Nanobody mutations against a bacterial glyoxalase/bleomycin resistance protein/dioxygenase

Target sequence: MKRFHIALAVANLDDSIADYSRRLGQPPSAIVPGKYAMWRTDLLNFSINETPAQAGQLRHVGFEDDSAAAYSSSVDVNGLEWELFSAAEQDARIVSTYGKAVRSTPL

Starting nanobody, numbered sequentially along the chain: EVQLVESGGGVVQPGGSLRLSCVASRIDVSDVPMAWYRQTPGNQRDWLATIGIKGPNLYADSVKGRFTVSRDNAKNTVYLQMNSLRPEDTALYYCRDEDDLYWGQGTLVTVSS

Every structure and every effect described here comes from computational prediction, not from measurement.

1. For K to E at position 54 with L to E at position 101, the computed result is weaker binding. In the starting binder, K54 in CDR2 makes a backbone hydrogen bond with target S96 and lies against target Y98, while L101 in CDR3 rests on target R59. The variant has no reliable pose. Carboxylates may be poor replacements at these packing sites, but the two effects cannot be separated.

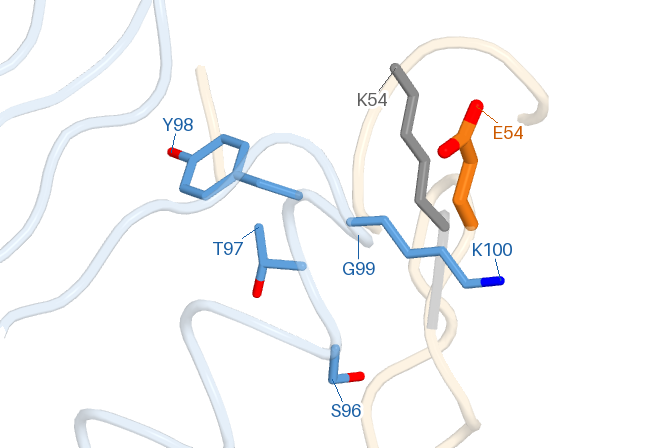
K to E at position 54 near target S96, T97 and Y98, with the old side chain gray, the new one orange and target residues blue. Here and below, any dashes link polar atoms that lie close in one sampled model; a bond that most other predictions lack is treated as absent in the text.

2. D to N at position 99 is predicted to roughly match the running best, which remains the starting design. Both residues make a backbone hydrogen bond to target R59, so the negative charge seems dispensable here.

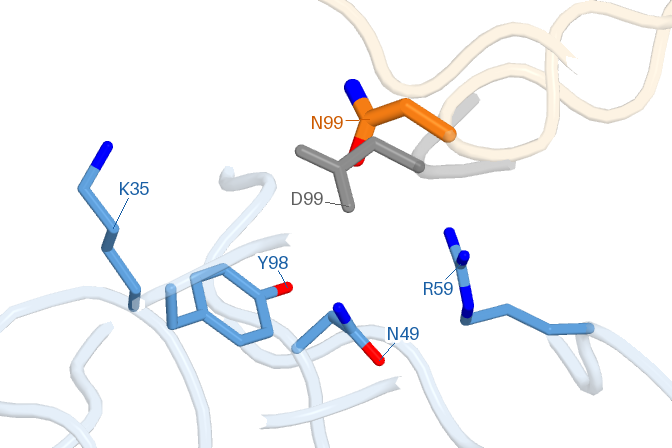
D to N at position 99, with target N49, R59 and Y98.

3. Swap in I to H at position 53 and G to S at position 55, and the modelled binder ends up much weaker. Both original CDR2 residues hydrogen-bond backbone to backbone with target S96, and I53 also leans on target T97. No dependable pose emerges, and either mutation could be disturbing the loop's fit against the helix.

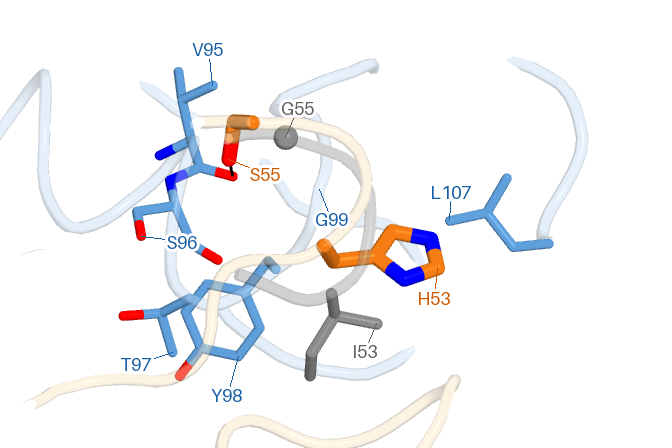
I to H at position 53 and G to S at position 55, near target S96, T97 and Y98.

4. G to Q at position 55 likely makes the binder far looser than the running best. The glycine's backbone meets that of target S96, whereas the glutamine variant cannot be placed with confidence. Taken with the serine variant, this suggests that the loop needs glycine's small size or backbone freedom.

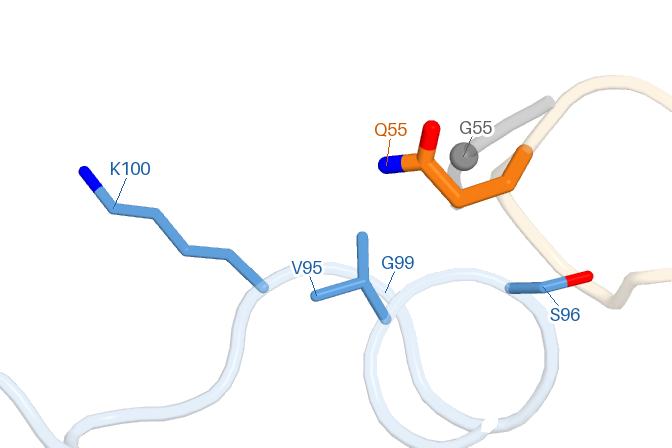
G to Q at position 55, near target V95, S96 and G99.

5. D to Y at position 100 with L to W at position 101 produces looser predicted binding. Binder D100 has no consistent contact to lose, but L101 sits against target R59. Two large rings may crowd this part of CDR3, although the variant's pose is too uncertain to show it.

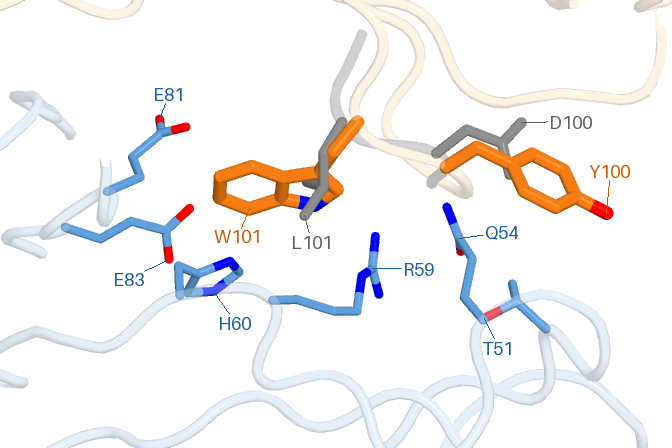
D to Y at position 100 and L to W at position 101, with target T51, Q54, R59 and H60.

6. With D to N at position 31, the modelled interaction keeps about the strength of the running best. The CDR1 aspartate makes no lasting contact and the asparagine only grazes target K35, as befits a peripheral position. The starting design stays.

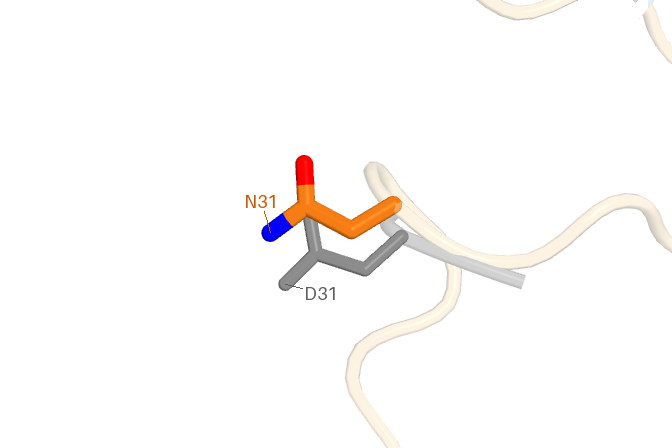
D to N at position 31, with no target residue near enough to be drawn.

7. For K to Y at position 54, the calculation gives tighter binding, and this variant becomes the running best. The tyrosine keeps the backbone bond to target S96 and the contact with target Y98, and extends onto target G99. A flat ring probably covers this helix end better than a flexible lysine does. In the binder's framework, Q44 gains contact with target V75, and W47 with target S73.

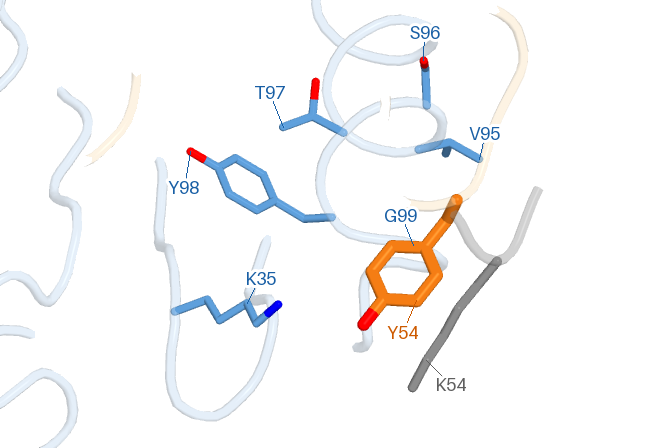
K to Y at position 54, with target S96, T97, Y98 and G99.

8. L to R at position 58 is predicted to underperform the running best by a wide margin. The CDR2 leucine lies against target R93, and the arginine variant finds no convincing pose. Putting a positive charge beside another is a plausible cause.

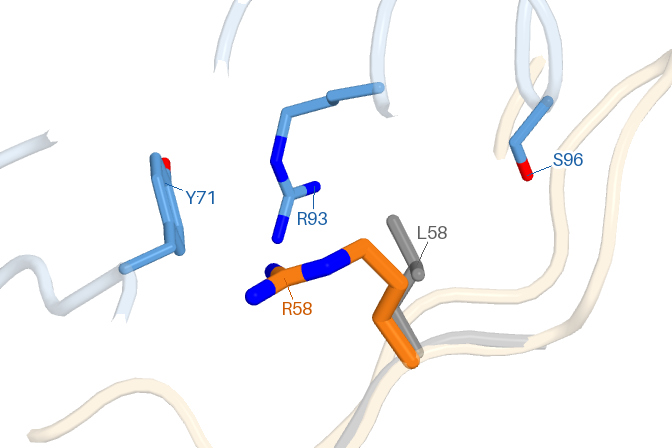
L to R at position 58, with the variant laid onto the earlier design's pose beside target Y71, R93 and S96.

9. Make G to K at position 52 and Y to H at position 54, and the binder is expected to end up much weaker. Binder G52 just brushes target S96, while Y54 covers target Y98 and G99. Lysine may not fit, or the smaller, more polar histidine may cover less; without a trustworthy pose, neither can be singled out.

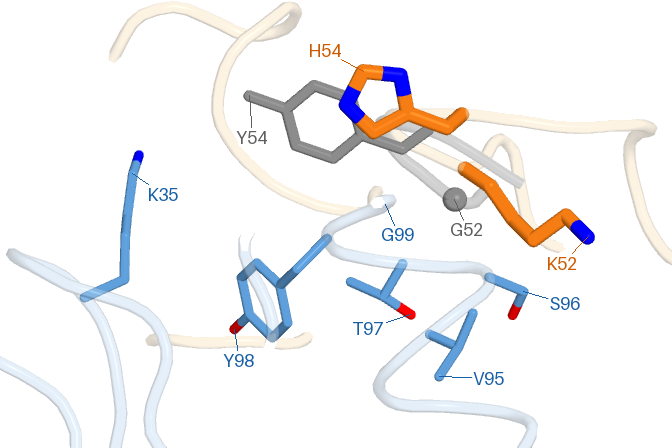
G to K at position 52 and Y to H at position 54, near target S96, Y98 and G99.

10. D to Y at position 99 with Y to S at position 102 likely makes the binder far looser. In the running best, D99 hydrogen-bonds to target Y98 besides its backbone bond to target R59, and Y102 only skims target Q54. The variant's placement is uncertain, so the contacts cannot say which mutation matters.

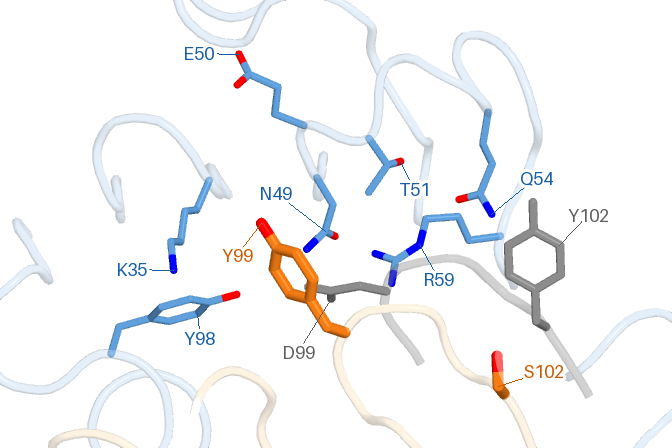
D to Y at position 99 and Y to S at position 102, with target Q54, R59 and Y98.

11. L to E at position 101, on its own, produces much looser predicted binding, with no well-defined pose. One might expect glutamate to suit target R59, but the leucine it replaces packs against that residue. Arginine has a long hydrocarbon stem, and nonpolar contact may be worth more here than an opposite charge.

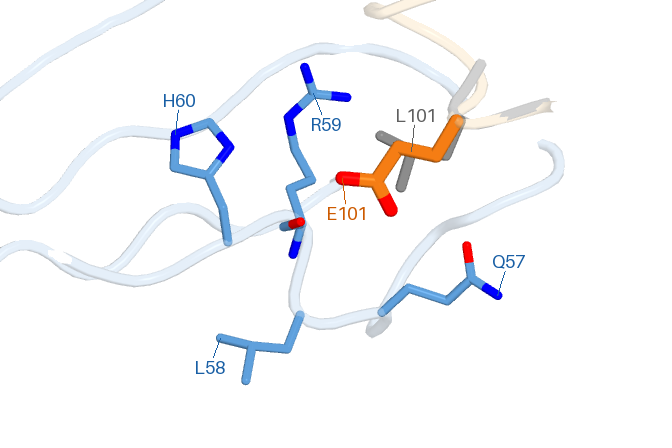
L to E at position 101, with the variant laid onto the earlier design's pose near target R59 and H60.

12. With D to W at position 99, the modelled interaction loses strength against the running best. The tryptophan keeps the backbone bond to target R59 and spreads over target N49, T51 and Y98, giving up the hydrogen bond to Y98. The pose shifts, however: binder R45 moves its backbone pairing from target V75 to S73, and binder Y37 loses its hydrogen bond to target E81. The bulky ring seems to gain local contact at the framework's expense.

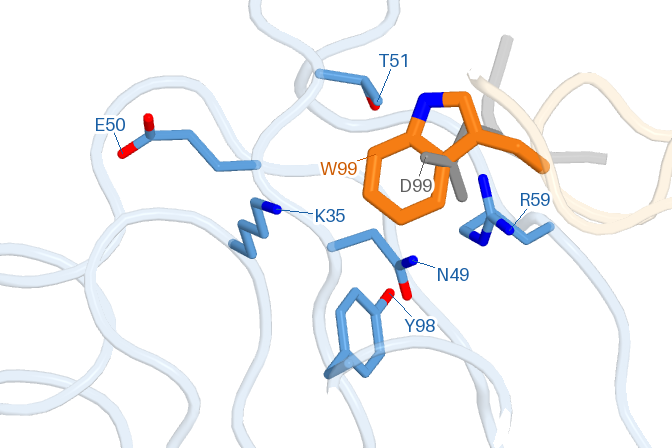
D to W at position 99, with target N49, T51, R59 and Y98.

13. For G to S at position 52 with D to E at position 99, the computed result is tighter binding, and both are carried forward. Binder S52 touches target S96 as lightly as the glycine did, and E99 keeps the backbone bond to target R59 but not the bond to target Y98. Binder Y54 gains contact with target T97, while G55 and P56 lose their backbone bonds to target S96. These contacts do not clearly explain the gain or assign it to either mutation.

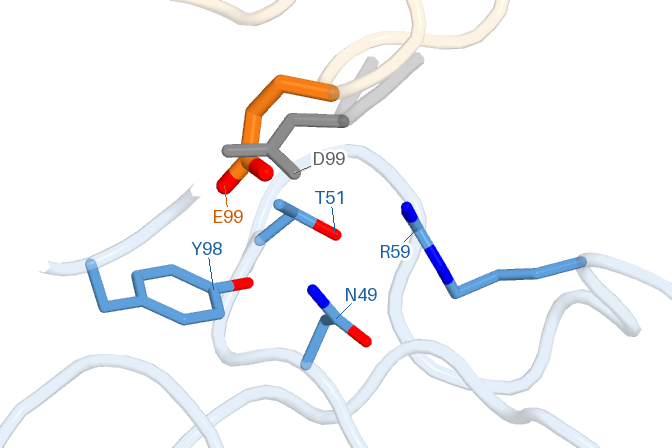
D to E at position 99, with target N49, T51, R59 and Y98.

14. P to E at position 56 with L to E at position 101 is predicted to fall far short of the running best. Binder E56 loses the proline's slight contact with target S96. E101 does form a salt bridge with target R59 and a hydrogen bond to target H60, but the pose shifts, breaking the bonds from binder Y37 to target E81 and from binder R45 to target V75. The new ion pair evidently does not make up for what is lost.

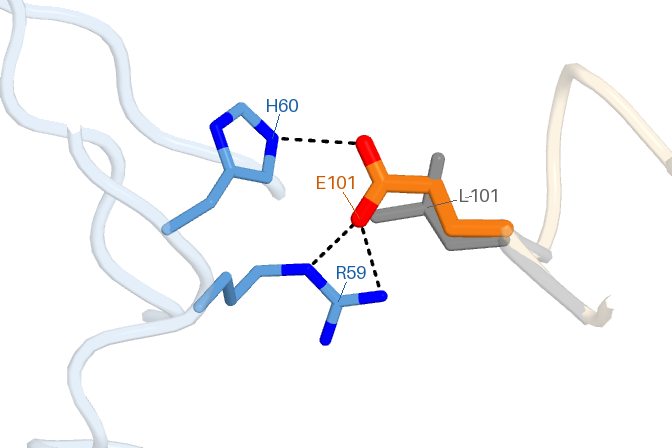
L to E at position 101, with the old binder laid onto the new pose beside target R59 and H60.

15. Introduce P to E at position 56 and L to R at position 58, and the modelled binder ends up weaker. Binder E56 again has no stable partner. R58 forms a salt bridge with target E89 and touches target A92, but sits close to the like charge of target R93, which fits the earlier arginine result. The pose shifts and the same framework bonds to target E81 and V75 break, a change that could also stem from the glutamate.

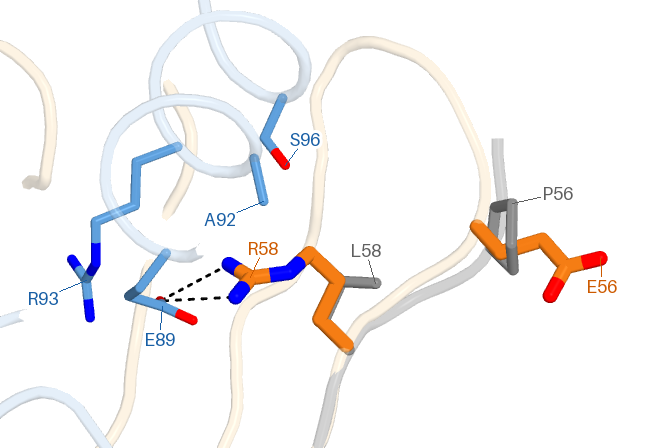
P to E at position 56 and L to R at position 58, with the old binder laid onto the new pose near target E89, A92, R93 and S96.

16. L to W at position 58 with R to Y at position 96 likely makes the binder far tighter, and the pair joins the running best. Where leucine touched only target R93, tryptophan lies across A92, R93 and S96 and hydrogen-bonds to S96, a good match for an exposed helix face. In CDR3, Y96 replaces the salt bridge to target E81 with a hydrogen bond, and binder E98 no longer sits close to that like charge. Binder Y37 gains a hydrogen bond to target S73, and W47 gains contact with target R93. Either mutation, or both, may account for the improvement.

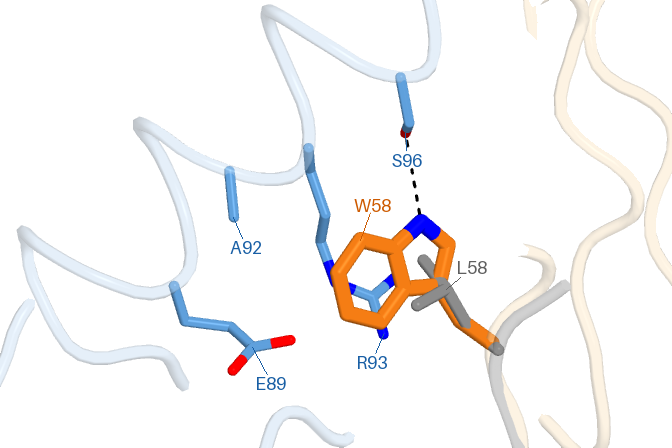
L to W at position 58, with target E89, A92, R93 and S96.

17. Y to I at position 54 produces much looser predicted binding. Isoleucine retains the backbone bond to target S96 but loses all of the tyrosine's packing along target S96 to G99. New hydrogen bonds from binder S52 to target S96 and from binder E99 to target Y98 do not compensate. The site appears to need reach and a broad face, beyond mere hydrophobicity.

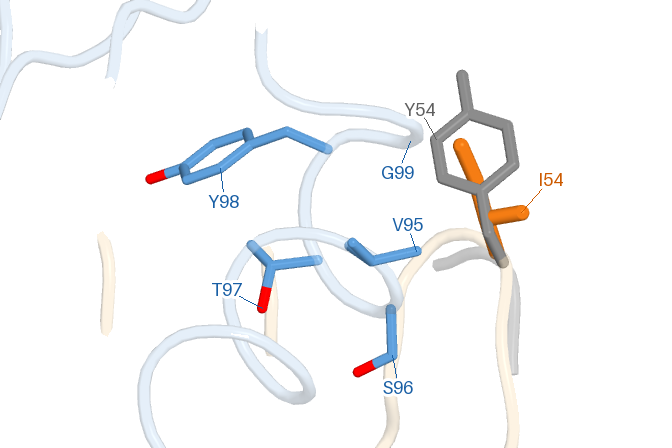
Y to I at position 54, with target S96, T97, Y98 and G99.

18. With W to S at position 58 and D to Q at position 100, the modelled interaction loses strength. Serine only grazes target R93, giving up the tryptophan's coverage of the helix, and binder W47 loses contact with R93 too. Binder E99 also loses its hydrogen bond to target N49. Position 100 brushes target T51 and Q54 either way, so the missing ring is the likelier cause, though it is not isolated.

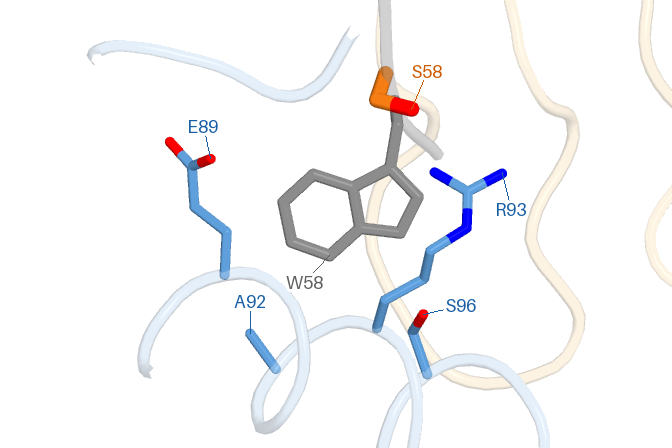
W to S at position 58, with target E89, A92, R93 and S96.

The best design overall is variant 16, which has a confidently modelled interface and is predicted to bind far better than the start. It carries G to S at position 52, K to Y at 54, L to W at 58, R to Y at 96 and D to E at 99.

Final sequence: EVQLVESGGGVVQPGGSLRLSCVASRIDVSDVPMAWYRQTPGNQRDWLATISIYGPNWYADSVKGRFTVSRDNAKNTVYLQMNSLRPEDTALYYCYDEEDLYWGQGTLVTVSS

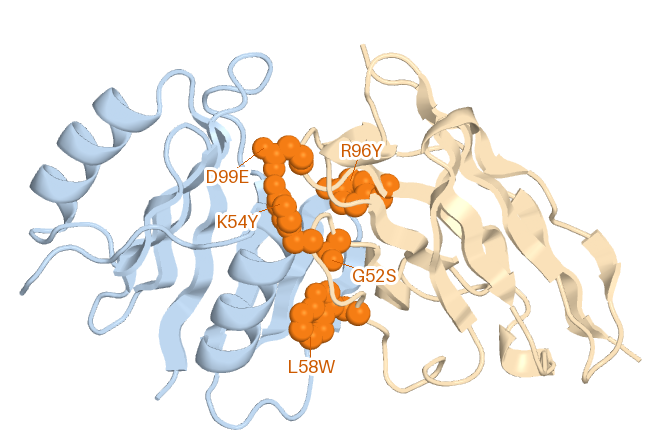
The final complex, with the target pale blue, the binder pale orange and the side chains that differ from the start as orange spheres.

The predictions favor a binder that covers the target's helix, from A92 to its end at G99, with aromatic CDR2 side chains: tyrosine at position 54 and, on evidence from paired mutations, tryptophan at 58. The backbones of binder I53 and Y54 hold target S96, with a small residue at 52 and glycine at 55. The framework supplies a second anchor, as binder R45 and W47 pair with the target's strand at V75 and S73, and binder Y37 joins Y96 of CDR3 in hydrogen-bonding to target E81. Around target R59, the models favor backbone bonds from binder positions 98 and 99, a medium-sized polar side chain at 99, and leucine at 101.

They disfavor isoleucine at binder position 54, glutamine at 55, arginine at 58, large rings at 99 and glutamate at 101. Even a new salt bridge or broader local packing accompanies weaker predicted binding when the framework slips from its place on the target's strand.